User: The target is a ricin-type beta-trefoil lectin domain protein from Streptomyces.

Target sequence: MCLDVRGGTFSNGVDVITARCRAGAPAQQWRLDDMGLLHNAANPGYCMDARGSTGDGVGIWSCSAFGRAEGDNLVFSTDATGRIKPRIAPGYAVTSRSGGPGAPVAFGRTGPAAEQRWNEPTG

Starting minibinder: MTAEELRRELLRVKDELVRELPPEQADRVRRDVEEYLIVARGDPDFLERIIAPYRRRLARERRR

Expert: Every structure and binding outcome discussed here is a computational prediction, not a measurement.

User: For the first trial, rate the binder change p.Tyr54Glu as positive, negative or null for affinity.

Expert: Strongly negative, by prediction. Tyr54, on the binder's third helix, rests against Met35 in a target loop. With glutamate, the complex cannot be modelled reliably. A short, charged side chain is probably a poor substitute for a ring beside a greasy methionine.

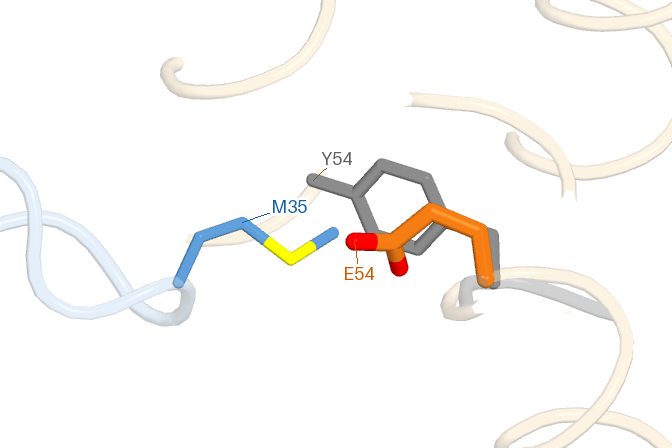
p.Tyr54Glu overlaid on the earlier design's pose near target Met35, with the old side chain gray, the new one orange and target residues blue. Dashes in these pictures mark polar contacts in a single prediction; some don't hold up in repeat predictions, and the text doesn't count them.

User: Would p.Arg28Gly strengthen the binder's grip?

Expert: No, the predicted grip weakens. Arg28, on the binder's second helix, forms a salt bridge with target Asp34. Glycine cannot make that pairing and may also loosen the helix, and the binder's placement becomes uncertain.

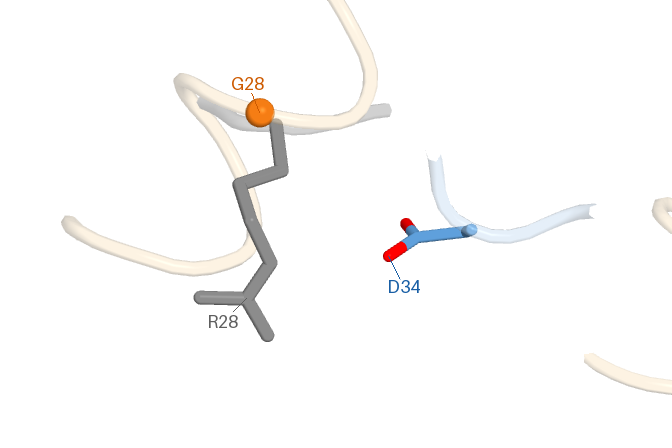
p.Arg28Gly beside target Asp34.

User: Following p.Arg49Gln, how does the binder compare with the incumbent?

Expert: It is predicted to bind far worse. From the third helix, binder Arg49 hydrogen-bonds to the backbone of target Ser64 and Phe66 and lies along Phe66, Gly67 and Arg68. Glutamine yields no dependable pose. Arginine's reach and hydrogen bonding seem to outweigh any repulsion from target Arg68.

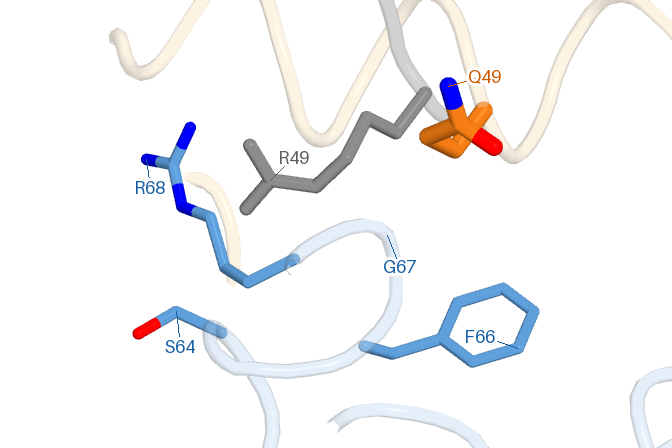
p.Arg49Gln with target Ser64, Phe66, Gly67 and Arg68.

User: How would you rate p.Arg31Glu + p.Tyr54Phe?

Expert: Very negative, most likely. Binder Arg31, on the second helix, touches the target's own Arg31, so reversing its charge could in principle help, while phenylalanine keeps a ring for target Met35. Yet no trustworthy complex emerges, and this trial cannot separate the two changes.

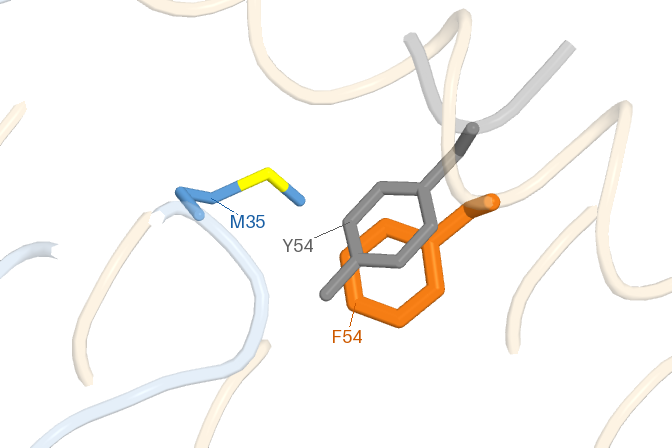
p.Tyr54Phe next to target Met35.

User: Does p.Asp32Glu tighten the binder's hold?

Expert: No, the modelled hold is much weaker. Binder Asp32, on the second helix, pairs with target Arg31 and hydrogen-bonds to the backbone of target Asp34, close to the acidic side chains of Asp33 and Asp34. Glutamate leaves the pose unresolved. Its extra carbon may misplace the charge in a spot with little tolerance.

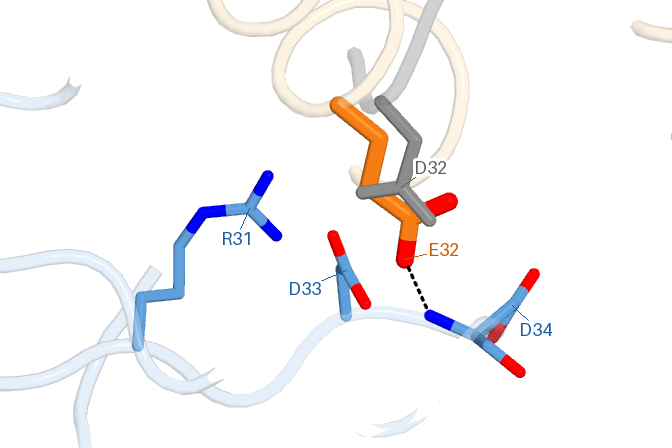
p.Asp32Glu among target Arg31, Asp33 and Asp34.

User: Where does p.Arg28Tyr leave the binder relative to the incumbent?

Expert: Far behind in predicted binding, with no reliable placement. Tyrosine, like glycine, gives up the charge that pairs with target Asp34. Both results suggest that this position prefers a long, flexible, positive side chain, and that bulk is no replacement.

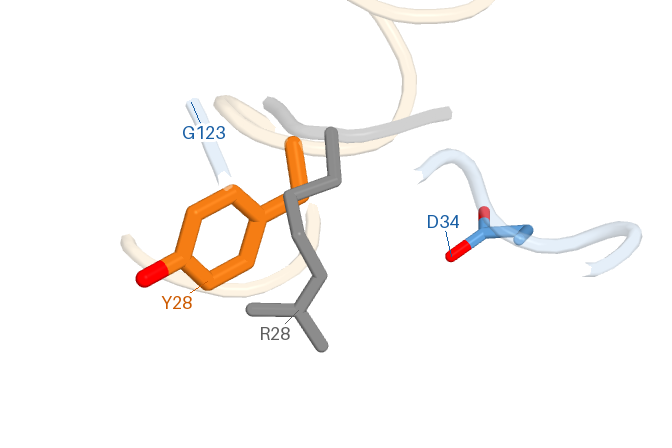
p.Arg28Tyr near target Asp34 and Gly123.

User: Is p.Arg31Asn + p.Arg49Val positive, negative or null?

Expert: Heavily negative in the prediction, and the docking is unclear. Asparagine removes the like-charge pairing with target Arg31, while valine cannot supply the side-chain hydrogen bonds to the backbone of target Ser64 and Phe66. The glutamine trial makes losing binder Arg49 a plausible cause, but neither change is isolated here.

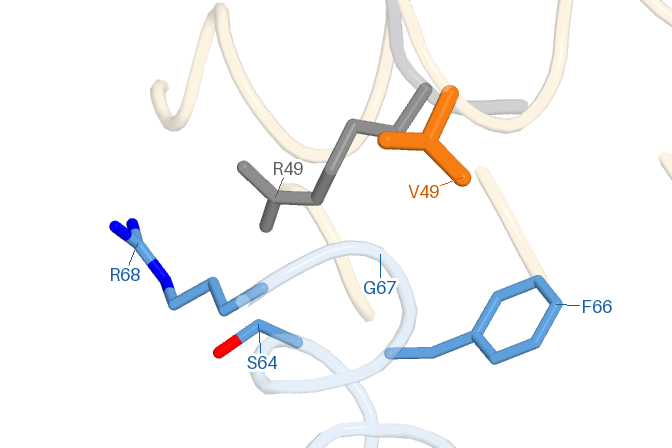
p.Arg49Val with target Ser64, Phe66, Gly67 and Arg68.

User: Would p.Tyr36Met improve the grip?

Expert: No, the grip is expected to weaken greatly. Binder Tyr36, on the second helix, hydrogen-bonds to target Asp33 and leans against both Asp33 and Met35. Methionine offers neither the hydroxyl nor the flat ring, which may be why the model finds no settled arrangement.

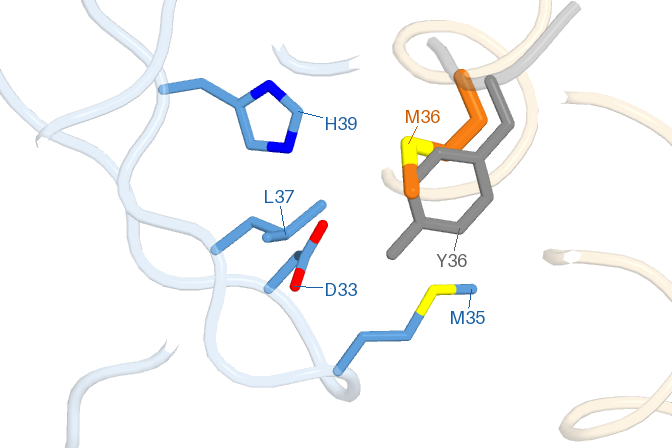
p.Tyr36Met near target Asp33, Met35, Leu37 and His39.

User: After p.Val39Ile, how does binding compare?

Expert: It is predicted to be far better, and this design becomes the incumbent. Binder Val39, on the second helix, meets Cys63 and Ser64 in a helical stretch of the target. Isoleucine keeps the same partners, and its extra carbon plausibly fills the space more snugly. The only new contact puts binder Arg49 near the like-charged target Arg87, so the contacts alone do not explain so large a gain.

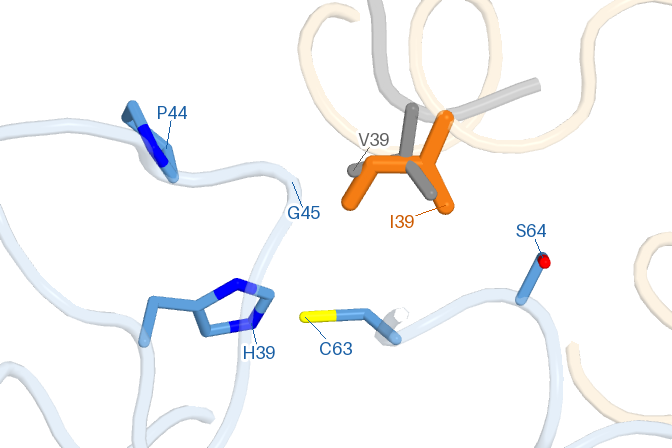
p.Val39Ile with target His39, Pro44, Gly45, Cys63 and Ser64.

User: What is your rating for p.Ile39Tyr?

Expert: Sharply negative, as computed. The ring keeps target Cys63 and reaches His39, Pro44 and Gly45, but leaves Ser64. Elsewhere, binder Tyr36 parts from target Met35, and binder Asp45 from target Gly67. Tyrosine seems too large to fit without shifting the rest of the interface.

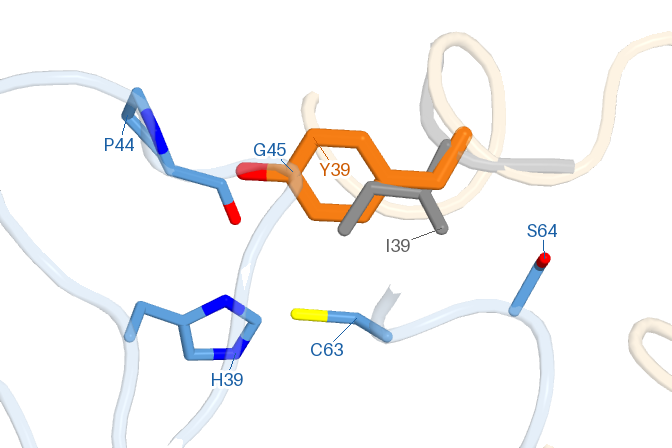
p.Ile39Tyr with target His39, Pro44, Gly45, Cys63 and Ser64.

User: Would p.Tyr54Phe on its own strengthen binding?

Expert: No, predicted binding falls. Phenylalanine still touches target Met35, although binder Tyr36 no longer nestles against target Asp33. Together with the glutamate result, this suggests that the whole tyrosine matters, but the contacts show no specific role for its hydroxyl.

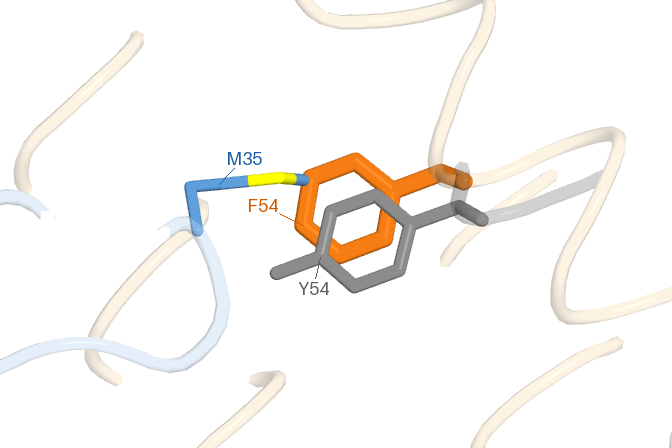
p.Tyr54Phe beside target Met35.

User: How does the binder with p.Ile39Gln measure up to the incumbent?

Expert: It is expected to bind much worse. Isoleucine's fit against target Cys63 and Ser64 gives way to an uncertain pose. A flexible, polar amide probably suits this spot poorly, since the better results there come from compact, branched hydrocarbons.

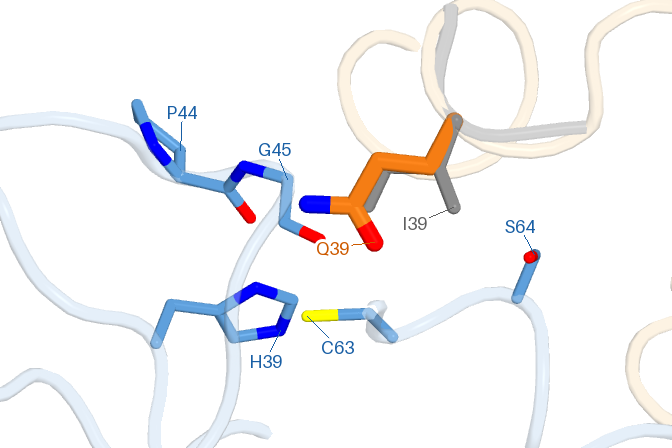
p.Ile39Gln overlaid on the earlier design's pose near target His39, Pro44, Gly45, Cys63 and Ser64.

User: Rate p.Glu35Leu for affinity.

Expert: Positive, by prediction, and it joins Ile39 in the new incumbent. Binder Glu35, on the second helix, forms a salt bridge with target Arg31 and touches Pro44. Leucine gives up the bridge and sits against the rings of target His39 and Pro44, where nonpolar contact appears to be worth more. Around it, binder Ile39 trades target Cys63 for Gly45, and binder Arg49 gains a hydrogen bond to the backbone of target Ser64.

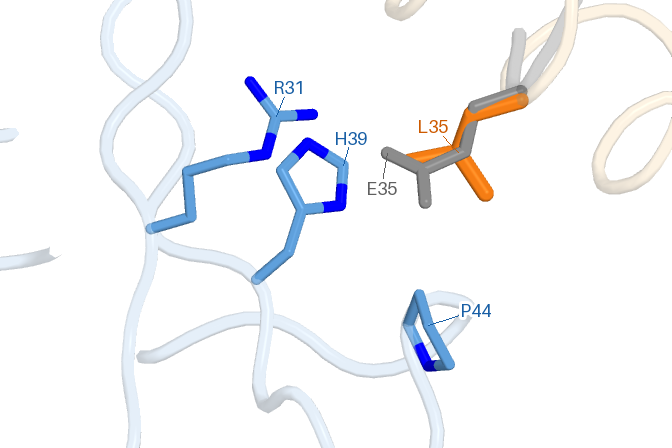
p.Glu35Leu with target Arg31, His39 and Pro44.

User: Does p.Asp32Gln + p.Ile50Pro give a firmer grip?

Expert: No, the computed grip is far weaker. Binder Gln32 touches target Asp33 and Asp34 and hydrogen-bonds to the latter's backbone, but loses the salt bridge with target Arg31. In the binder's third helix, Ile50 contacts target Phe66, whereas Pro50 meets Met35 instead. The lost bridge or a proline-distorted helix could each be responsible.

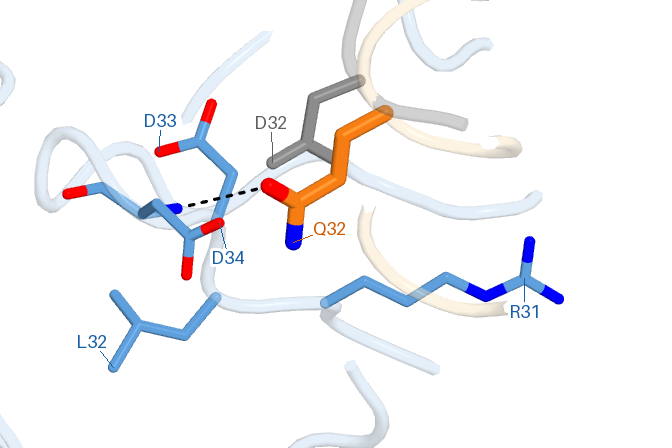
p.Asp32Gln among target Arg31, Leu32, Asp33 and Asp34.

User: Following p.Arg19Ala, how does the binder compare?

Expert: It is predicted to bind comparably, so the incumbent stays. Position 19 is on the binder's first helix, and neither arginine nor alanine keeps up any contact with the target.

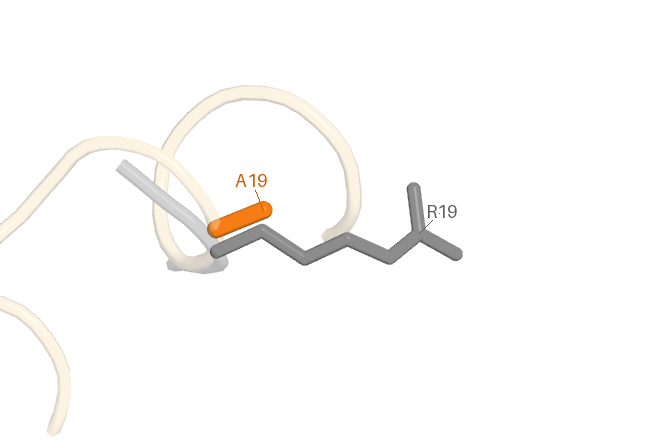
p.Arg19Ala, with no target residue close enough to draw.

User: Is p.Glu4Ala positive, negative or null?

Expert: Null, most likely, and it is not kept. Position 4, near the start of the binder's first helix, has no lasting target contact before or after. Alanine suits a helix, and the lost charge apparently matters little here.

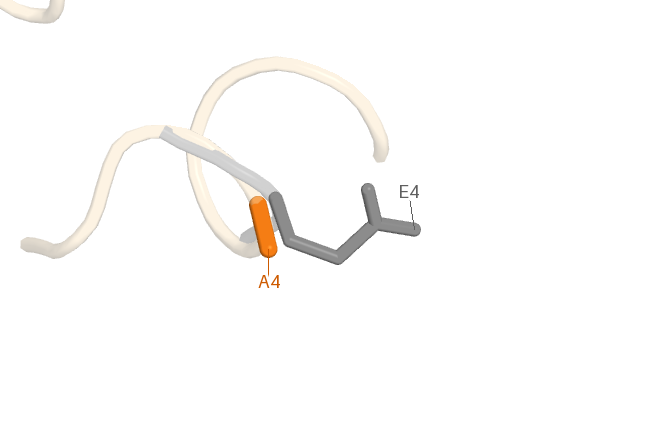
p.Glu4Ala, with no target residue in drawing range.

User: Would p.Leu35Phe strengthen the hold on the target?

Expert: No, it is predicted to weaken it greatly. Phenylalanine keeps target Pro44 but loses His39, while the neighbouring binder Ile39 leaves target Ser64 and meets Pro44. New contacts from binder Asp32 and Tyr36 do not compensate. The site seems to favor leucine's size and shape over a broad, rigid ring.

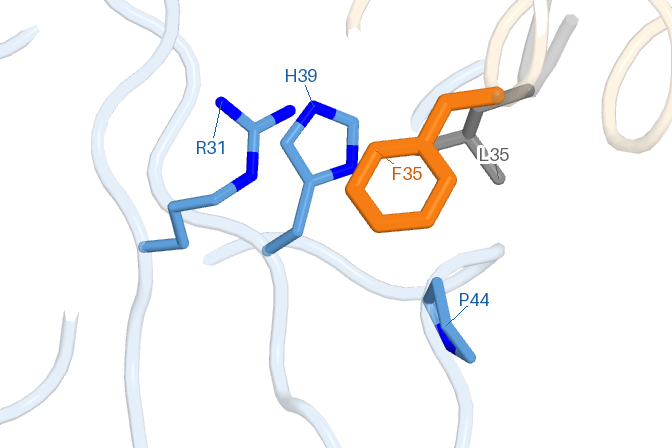
p.Leu35Phe with target Arg31, His39 and Pro44.

User: With p.Glu48Arg + p.Pro53Gly, how does the binder compare with the incumbent?

Expert: It binds better in the prediction, and both third-helix changes are kept. Position 48 makes no sustained target contact with either side chain, and Gly53 only grazes target Met35, which proline rests against. Elsewhere, binder Ile39, Asp45 and Phe46 gain contact with target Cys63, Gly67 and Phe66, respectively, while binder Arg28 loses its bridge to target Asp34. Removing proline may let the helix settle, or the altered charge may help, but neither change can be credited alone.

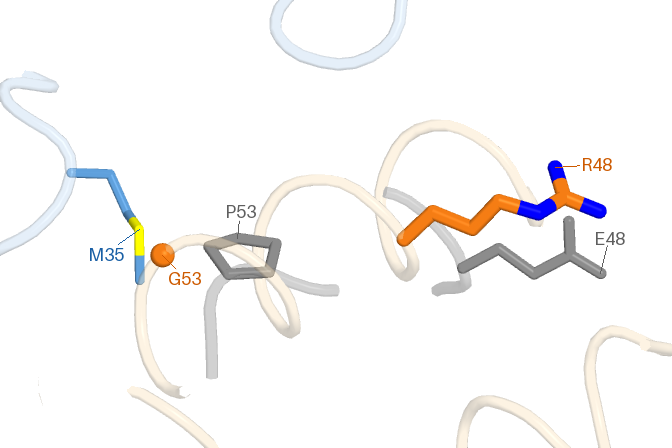
p.Glu48Arg + p.Pro53Gly, with target Met35.

User: Which design is best overall?

Expert: The one carrying p.Glu35Leu + p.Val39Ile + p.Glu48Arg + p.Pro53Gly. It is predicted to bind far better than the starting design, and its interface is modelled with confidence.

Final sequence: MTAEELRRELLRVKDELVRELPPEQADRVRRDVELYLIIARGDPDFLRRIIAGYRRRLARERRR

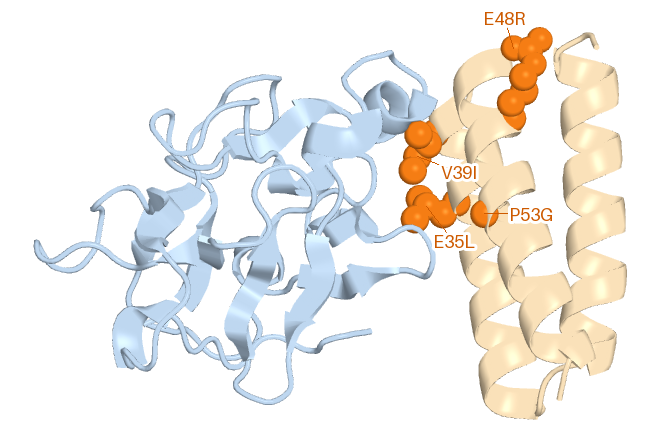
The whole final complex, with the target pale blue, the binder pale orange and side chains that differ from the start as orange spheres.

User: What does this target want from a binder?

Expert: The predictions favor medium-sized aliphatic side chains at two positions on the binder's second helix: Leu35 against target His39 and Pro44, and Ile39 against target Gly45, Cys63 and Ser64. On the same helix, they favor Asp32 to pair with target Arg31 and Tyr36 to hydrogen-bond with target Asp33. Binder Arg28 also outperforms its replacements, although it ends up bonding to the backbone of target Leu32, so its original salt bridge seems dispensable.

On the third helix, they favor Tyr54 against target Asp34 and Met35, and Arg49, which now hydrogen-bonds to the backbone of target Phe66 and pairs with Asp72. Binder Phe46 and Ile50 add nonpolar contact around target Phe66, and binder Asp43 and Arg57 form salt bridges with target Arg68 and Asp34, respectively, though none of these four is tested alone. Binder Arg48 and Gly53 are supported only as a pair, and the first-helix changes make little difference.

The predictions argue against aromatic rings at binder positions 35 and 39, a polar amide at 39, shortening Arg49, and even the conservative swaps p.Asp32Glu and p.Tyr54Phe. At those positions, this target appears to need a close match in size and shape as well as in chemistry.